Student: The target is the DUF5615 domain-containing protein from Hymenobacteraceae.
Target sequence: MKVICDVHIPLRLVTYFNKQGVHAEHVNNLPDKYFTTDKVISEYADKNDLVVITKDIDFRNSYYIKNSPKKLIRICLGNLSTTEIITIINTHILFLIDIYQKFISFYIEVEREKILVLSS
Starting antibody Fv, with heavy chain (HC) and light chain (LC) each numbered sequentially: VH: QVQLVQSGAEVKKPGASVKVSCKASGYTFTDHWIHWVRQAPGQGLEWIGEFYPGDGDTNYNEKFKSKATMTVDTSTNTAYMELSSLRSEDTAVYYCASAVKLNGGSIISYWGQGTLVTVSS VL: DIQMTQSPSSLSASVGDRVTITCSASSSISRVYWYQQKPGKAPKLLIYDTSKLESGVPSRFSGSGSGTDYTFTISSLQPEDIATYYCQQSSPDTVTFGQGTKVEIK

A model of the two together, with the target as the first chain:
Amino acid sequence: MKVICDVHIPLRLVTYFNKQGVHAEHVNNLPDKYFTTDKVISEYADKNDLVVITKDIDFRNSYYIKNSPKKLIRICLGNLSTTEIITIINTHILFLIDIYQKFISFYIEVEREKILVLSS
Amino acid sequence: QVQLVQSGAEVKKPGASVKVSCKASGYTFTDHWIHWVRQAPGQGLEWIGEFYPGDGDTNYNEKFKSKATMTVDTSTNTAYMELSSLRSEDTAVYYCASAVKLNGGSIISYWGQGTLVTVSS
Amino acid sequence: DIQMTQSPSSLSASVGDRVTITCSASSSISRVYWYQQKPGKAPKLLIYDTSKLESGVPSRFSGSGSGTDYTFTISSLQPEDIATYYCQQSSPDTVTFGQGTKVEIK
């Protein structure tokens, strides 16, 4: 599985992904860094088969309206610590990898108690 | 070529401690997980835990959390495992191994030669 | 915790025979890994990600399966294949081995 994390995603989650053998980039690794627009992030992700990891509802709207990004995971965990976010992702990461391998397009919400596959 | 070279066999009394070493070469030590696995005589493989030298992260098998302590020295590319409060049932061969992860799964590719720890009165 | 149960515990077969070992997980998993251990030696990785051969491993070794049921096959048993074979699963923070299958020549 390959992912790109937007600016609001903790760098410790990017490190976590890479330690698990999930290729993970952060938007700050792109030329415009934290100024990179949602459109540019989505286009880069679709070109490179990356899942966009975000907290931002604007990506959900773009997924449905513009059919981009094709692969989207939205973290819906509120004000949890970075450690708590990593724990929840760790509980579900093998399932997320399975969805990535089976589908060319999907939208997933990560909640405290469950994972919601809202489109595939 | 990747090599993991372990310290020699140990004979201990019940209640003692032992520290097994594992010197790694042929790869970037901080880029791989170090695993510890034991095998009692005539028995199967039993996972003890893993250590990531790059950031010090650890995961232990719950059975071994009060028995085993994993550490590393990145200046010498050496992993260590200390076993405390040794009992006769701790008699086993102890392996270190080097692994990478792929999509959350551990690929344990390179193994040390094993260290026999014998605990007897 | 996920338990891995191998079957059979031991087997005896002739050179040239097809040998099949199964590994069953207590709940659904994504993939397994297979190791060969010869007497007095460290384990050797043969197969990763269920079906992918490690570099230098002969093509007579293969793996398959999904969910809870996984299979390791030696298509034509050779004298050098006498060993104990282990399956392994991993979650991101835990590794579990099967109990092993001893393979002998008749």
Both the structures and the outcomes here are computed, not measured, so every effect on binding is a prediction. The first mutant has aspartate in place of HC Trp33, in CDR-H1. How does it compare with the reference, the starting design?

Tutor: It is far less likely to bind, by the model. In the reference, the side chain of HC Trp33 hydrogen-bonds to the backbone of the target's Lys19 and packs against that residue. With aspartate, the model finds no placement it trusts, so there are no new contacts to read. A likely reason is size: aspartate is small and has no aromatic ring to lay against Lys19, and its negative charge does not appear to make up for that. The reference stays as it is.

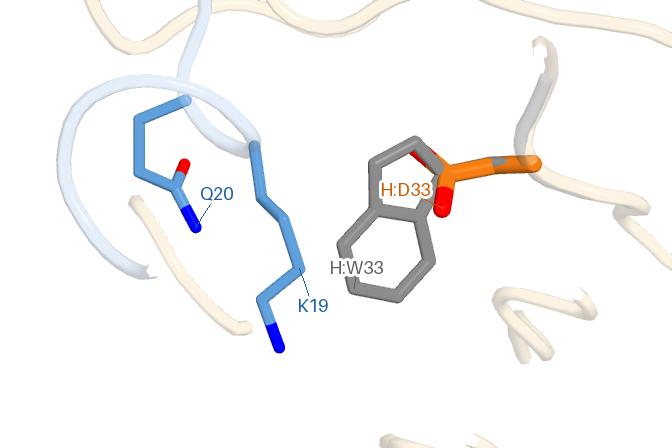
Aspartate in place of HC Trp33, laid onto the earlier design's pose, near the target's Lys19 and Gln20; the old side chain is gray, the new one orange and the target's residues blue. Throughout, dashed lines are the polar contacts of just the one model drawn; the text follows the consensus of the predictions, so the two can differ.

Student: The next mutant has two changes in CDR-H3: threonine in place of HC Lys101 and proline in place of HC Leu102. What happens?

Tutor: The pair is strongly disfavored by the calculation. In the reference, HC Lys101 packs on the target's Gln20, while HC Leu102 only grazes Gln20 and Gly21. Neither new residue has a reliable modelled position. Threonine is shorter than lysine and uncharged, and proline stiffens the backbone, so either change could plausibly do the harm. Since they come together, the blame can't be divided. The reference is unchanged.

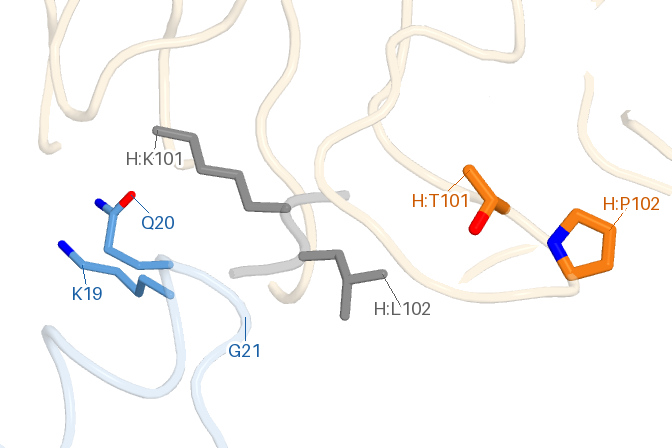
Threonine in place of HC Lys101 and proline in place of HC Leu102, laid onto the earlier design's pose, near the target's Lys19, Gln20 and Gly21.

Student: Now CDR-H2, with tryptophan in place of HC Asp57. This removes a negative charge and adds a large aromatic side chain. Which way does it go?

Tutor: This mutant is more likely to bind, by the model, and it becomes the new reference. HC Asp57 forms a salt bridge with the target's Lys19. HC Trp57 gives that up but packs on Tyr16, Lys19 and Ile86 of the target. Elsewhere, HC Lys101 gains a hydrogen bond to Gln20, while HC Asn103 loses a backbone-to-backbone one with the same residue. The gain probably comes from the broad aromatic surface, which reaches target residues that the small acid does not touch. Lys19 still has a salt-bridge partner in HC Asp55.

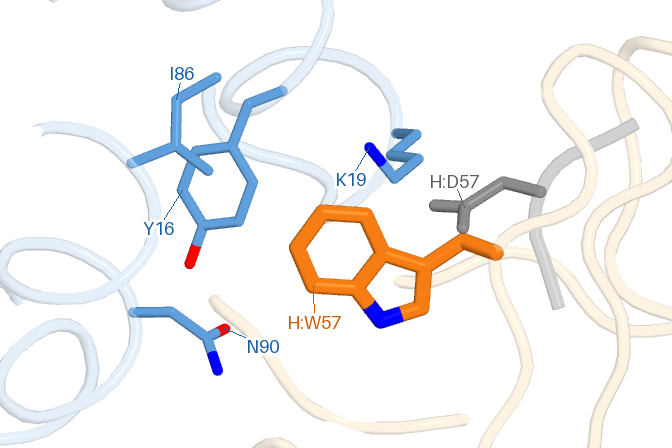
Tryptophan in place of HC Asp57, near the target's Tyr16, Lys19, Ile86 and Asn90.

Student: Suppose the same position gets an acid again, but a longer one: glutamate in place of HC Trp57.

Tutor: That is strongly disfavored by the calculation. HC Glu57 does form a salt bridge with the target's Lys19, but the packing on Tyr16, Lys19 and Ile86 is gone. The hydrogen bond from HC Lys101 to Gln20 disappears too. Two smaller contacts appear, a backbone pairing between HC Asn103 and Gln20 and packing of LC Pro92 on Asn90, without rescuing the prediction. It seems that one more charge on Lys19 is worth less here than the tryptophan's nonpolar contact. The reference keeps HC Trp57.

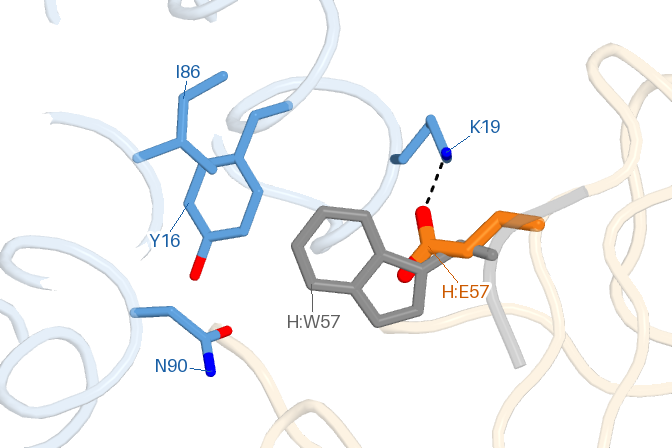
Glutamate in place of HC Trp57, near the target's Tyr16, Lys19, Ile86 and Asn90.

Student: Two residues earlier in CDR-H2, the next mutant has glutamine in place of HC Asp55. The side chain stays polar but loses its charge. Does that matter?

Tutor: By the model, this mutant is far less likely to bind. HC Asp55 packs on the target's Lys19 and forms a salt bridge with it. Glutamine is neutral, so it cannot make that salt bridge, and the model no longer settles on a dependable pose. The lost charge is the simplest explanation, though glutamine is also longer than aspartate. The reference does not move.

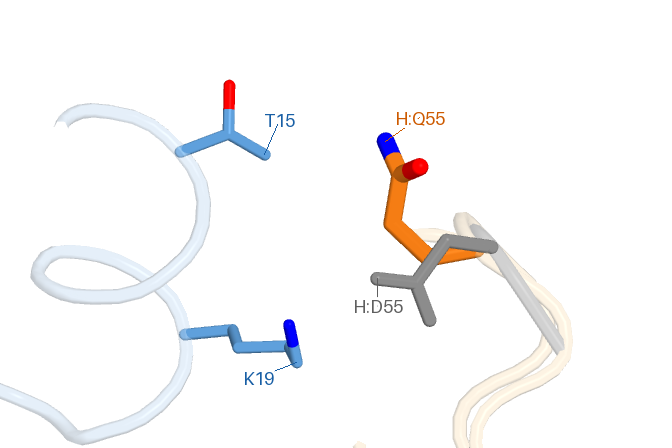
Glutamine in place of HC Asp55, laid onto the earlier design's pose, near the target's Thr15 and Lys19.

Student: Turning to the light chain, what does leucine in place of LC Pro92, in CDR-L3, do?

Tutor: The calculation favors it, and this mutant is carried forward as the reference. LC Pro92 packs on the target's Ile93 and Leu94, two nonpolar helix residues. LC Leu92 keeps both contacts and adds packing on Gln20 and Asn90. Leucine's longer, more flexible side chain probably lets it cover more of this largely greasy patch than the compact proline ring can.

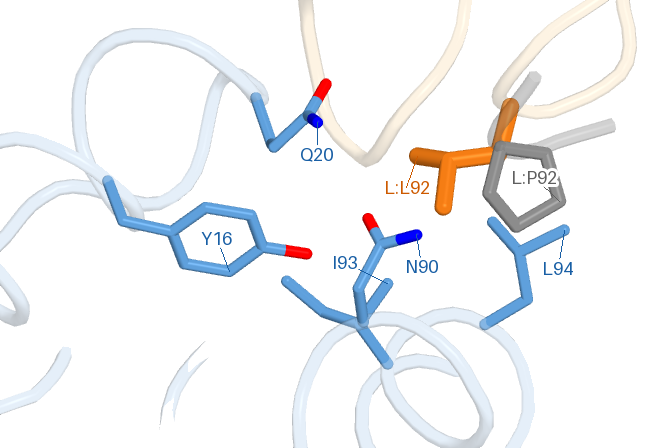
Leucine in place of LC Pro92, near the target's Tyr16, Gln20, Asn90, Ile93 and Leu94.

Student: Back in CDR-H2, the next mutant has isoleucine in place of HC Tyr52. One bulky side chain replaces another, but the ring and its hydroxyl go. What is the result?

Tutor: It is far less likely to bind, by the model. HC Tyr52 packs on the target's Lys19, and with isoleucine no confident placement remains. Being nonpolar is evidently not enough at this position. The likely loss is the flat aromatic ring, which can lie along lysine's long side chain. The reference retains the tyrosine.

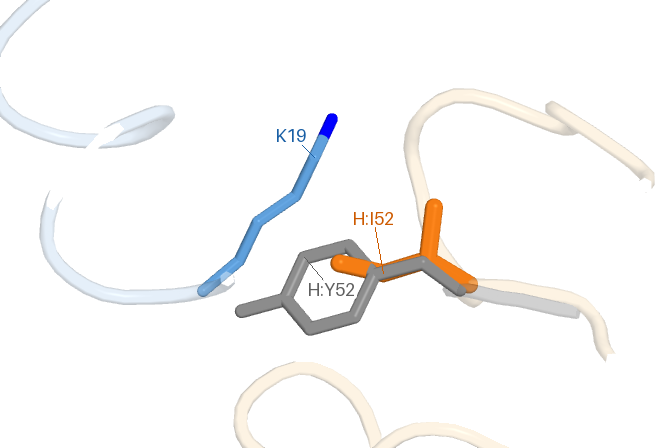
Isoleucine in place of HC Tyr52, laid onto the earlier design's pose, near the target's Lys19.

Student: Another mutant combines glutamate in place of HC Trp57 with lysine in place of HC Asn103, in CDR-H3. How does the combination do?

Tutor: The combination is strongly disfavored by the calculation. In the reference, HC Trp57 packs on the target's Tyr16, Lys19, Ile86 and Asn90. HC Asn103 hydrogen-bonds through its side chain to the backbone of Met1, pairs backbone to backbone with Gly21 and packs on Ile97. The model trusts no position for either replacement. Glutamate at 57 already fares far worse by itself, probably for want of aromatic packing, so this mutant cannot show what lysine at 103 does. The reference stands.

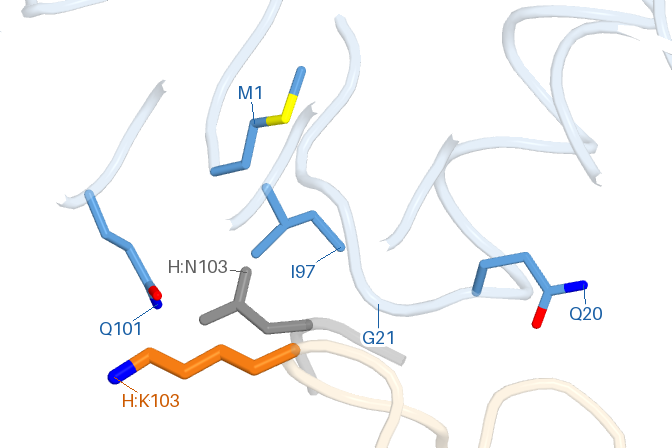
Lysine in place of HC Asn103, laid onto the earlier design's pose, near the target's Met1, Gln20, Gly21, Ile97 and Gln101.

Student: What about arginine in place of HC Lys101? That swaps one long, positively charged side chain for another.

Tutor: By the model, it is about as likely to bind as the reference, so the reference keeps its lysine. Both side chains hydrogen-bond to the target's Gln20 and pack on it. The one listed difference is that LC Leu92 no longer packs on Gln20. The near tie makes sense if the position mainly needs a long, positively charged side chain that can reach Gln20, which both residues offer.

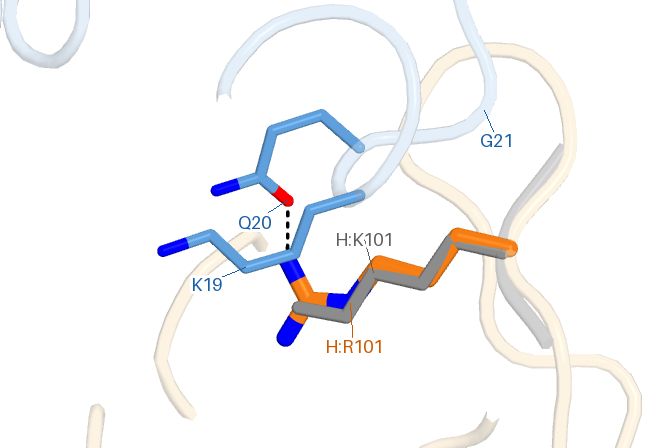
Arginine in place of HC Lys101, near the target's Lys19, Gln20 and Gly21.

Student: Position 57 comes up again, this time with a positive charge: lysine in place of HC Trp57.

Tutor: This change is strongly disfavored by the calculation. The tryptophan's packing on the target's Tyr16, Lys19, Ile86 and Asn90 has no modelled replacement, because the pose is no longer reliable. Lysine has no aromatic ring, and its positive charge would probably be unwelcome beside the target's Lys19. Aspartate, glutamate and lysine have now all ranked below tryptophan here, which points to the aromatic surface rather than to either sign of charge. The reference is untouched.

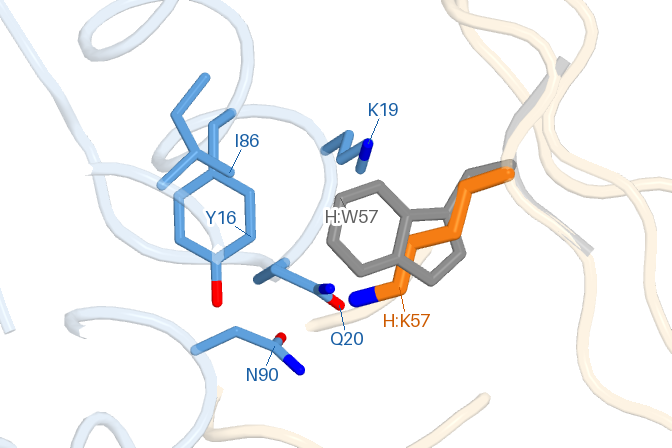
Lysine in place of HC Trp57, laid onto the earlier design's pose, near the target's Tyr16, Lys19, Gln20, Ile86 and Asn90.

Student: And glutamate in place of HC Tyr52? Its charge is opposite to that of Lys19.

Tutor: Even so, the mutant is far less likely to bind, by the model. The tyrosine's packing on Lys19 is lost, and no trustworthy pose shows a salt bridge taking its place. Isoleucine and glutamate differ greatly in polarity, yet both fail in the prediction. What they share is the lack of an aromatic ring, so that is the best inference for what HC Tyr52 supplies. The reference remains the same.

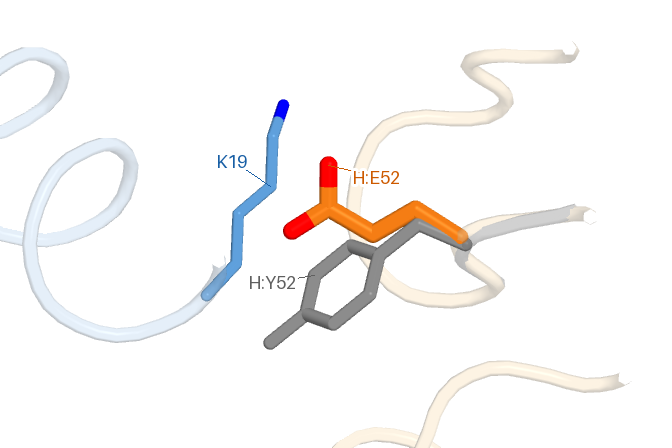
Glutamate in place of HC Tyr52, laid onto the earlier design's pose, near the target's Lys19.

Student: The next mutant joins tyrosine in place of HC Asp55 with lysine in place of HC Gly104, in CDR-H3. What does the model make of them?

Tutor: Together they are strongly disfavored by the calculation. HC Asp55 provides packing and a salt bridge to the target's Lys19, and HC Gly104 pairs backbone to backbone with Gln20. Neither new side chain has a confident position. Tyrosine, like glutamine before it, lacks the negative charge for Lys19, while lysine puts a long side chain where there was none. Either could be costly, and this mutant does not separate them. The reference carries on unchanged.

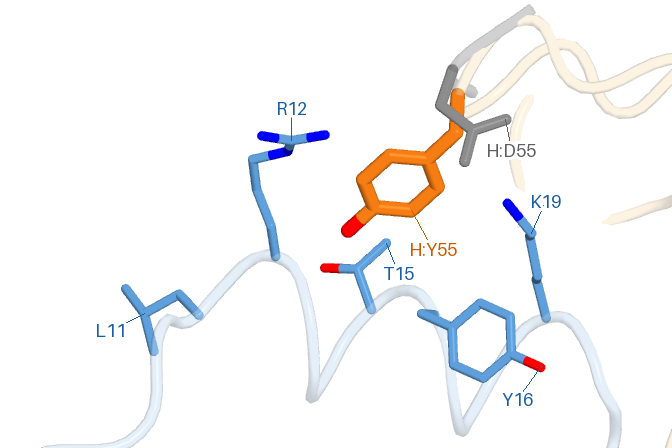
Tyrosine in place of HC Asp55, laid onto the earlier design's pose, near the target's Leu11, Arg12, Thr15, Tyr16 and Lys19.

Student: Then consider alanine in place of HC Gly104, alone. It adds only a methyl group.

Tutor: Small as it is, the change makes the mutant far less likely to bind, by the model. HC Gly104 pairs through its backbone with the target's Gln20, and the alanine version has no pose the model trusts. Presumably there is little room for any side chain where the two backbones meet, or the loop needs glycine's flexibility. The reference keeps the glycine.

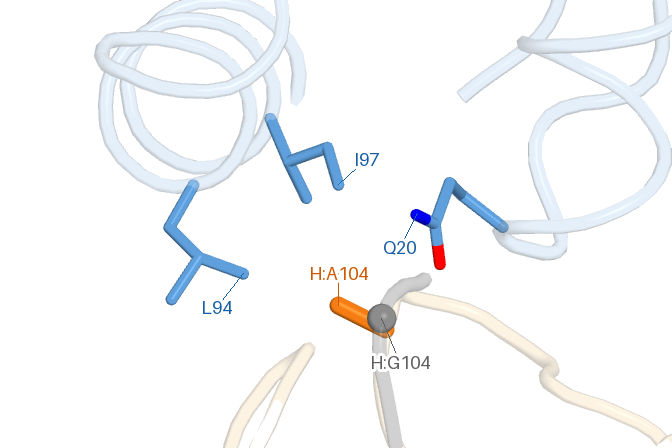
Alanine in place of HC Gly104, laid onto the earlier design's pose, near the target's Gln20, Leu94 and Ile97.

Student: One more pair: asparagine in place of HC Leu102, in CDR-H3, and asparagine in place of LC Lys52, in CDR-L2. Where does this mutant land?

Tutor: It is favored by the calculation and becomes the reference. The contacts do not explain why. Position 102 has only a marginal touch on the target's Gln20 and Gly21, before and after, and position 52 of the LC has no lasting target contact in either version. Nor can the gain be assigned to one change, as the two are not modelled separately.

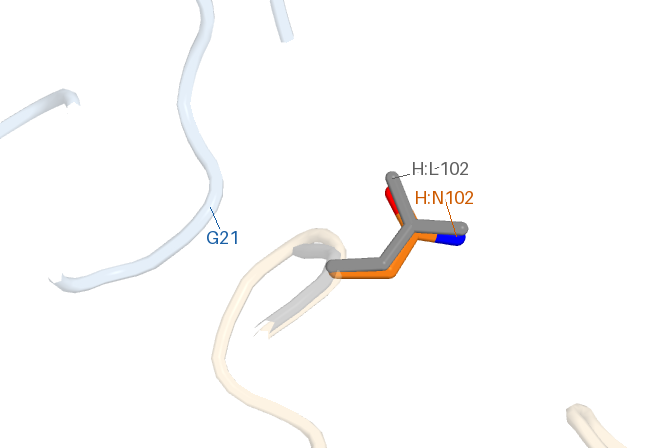
Asparagine in place of HC Leu102, near the target's Gly21.

Student: So which design finishes best, and what does this target want from a binder?

Tutor: That last mutant is the overall best, and it is far more likely to bind than the starting design, by the model. It carries HC Trp57, HC Asn102, LC Asn52 and LC Leu92.
Final design: VH: QVQLVQSGAEVKKPGASVKVSCKASGYTFTDHWIHWVRQAPGQGLEWIGEFYPGDGWTNYNEKFKSKATMTVDTSTNTAYMELSSLRSEDTAVYYCASAVKNNGGSIISYWGQGTLVTVSS VL: DIQMTQSPSSLSASVGDRVTITCSASSSISRVYWYQQKPGKAPKLLIYDTSNLESGVPSRFSGSGSGTDYTFTISSLQPEDIATYYCQQSSLDTVTFGQGTKVEIK

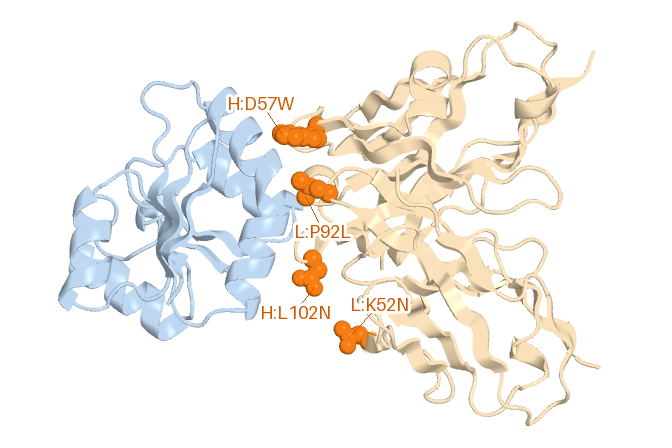
The whole final complex, with the target in pale blue, the binder in pale orange and the side chains that differ from the start as orange spheres.

The predictions favor a binder that surrounds the target's Lys19 with aromatic side chains and one well-placed acid. HC Trp33 and HC Tyr52 supply rings, and no replacement tried at either position holds up. HC Asp55 supplies the negative charge; neutral glutamine fails there, as does tyrosine, though tyrosine is tried only alongside a second change. Position 57 of the HC wants tryptophan, which also reaches Tyr16 and Ile86, and charged side chains of either sign do worse.

Next to Gln20, HC position 101 suits a long, positively charged side chain, lysine or arginine. HC Gly104 should stay glycine, since even alanine is heavily penalized. HC Asn103 contacts Met1, Gly21 and Ile97, but its own importance is unproven, because it is changed only together with Trp57. On the light chain, leucine at 92 suits the nonpolar patch around Ile93 and Leu94 better than proline does.

What to avoid, on these predictions, is trading the aromatic residues around Lys19 for charge, even opposite charge, or adding bulk at HC Gly104. The benefit of the two asparagines remains a computed result without a clear cause.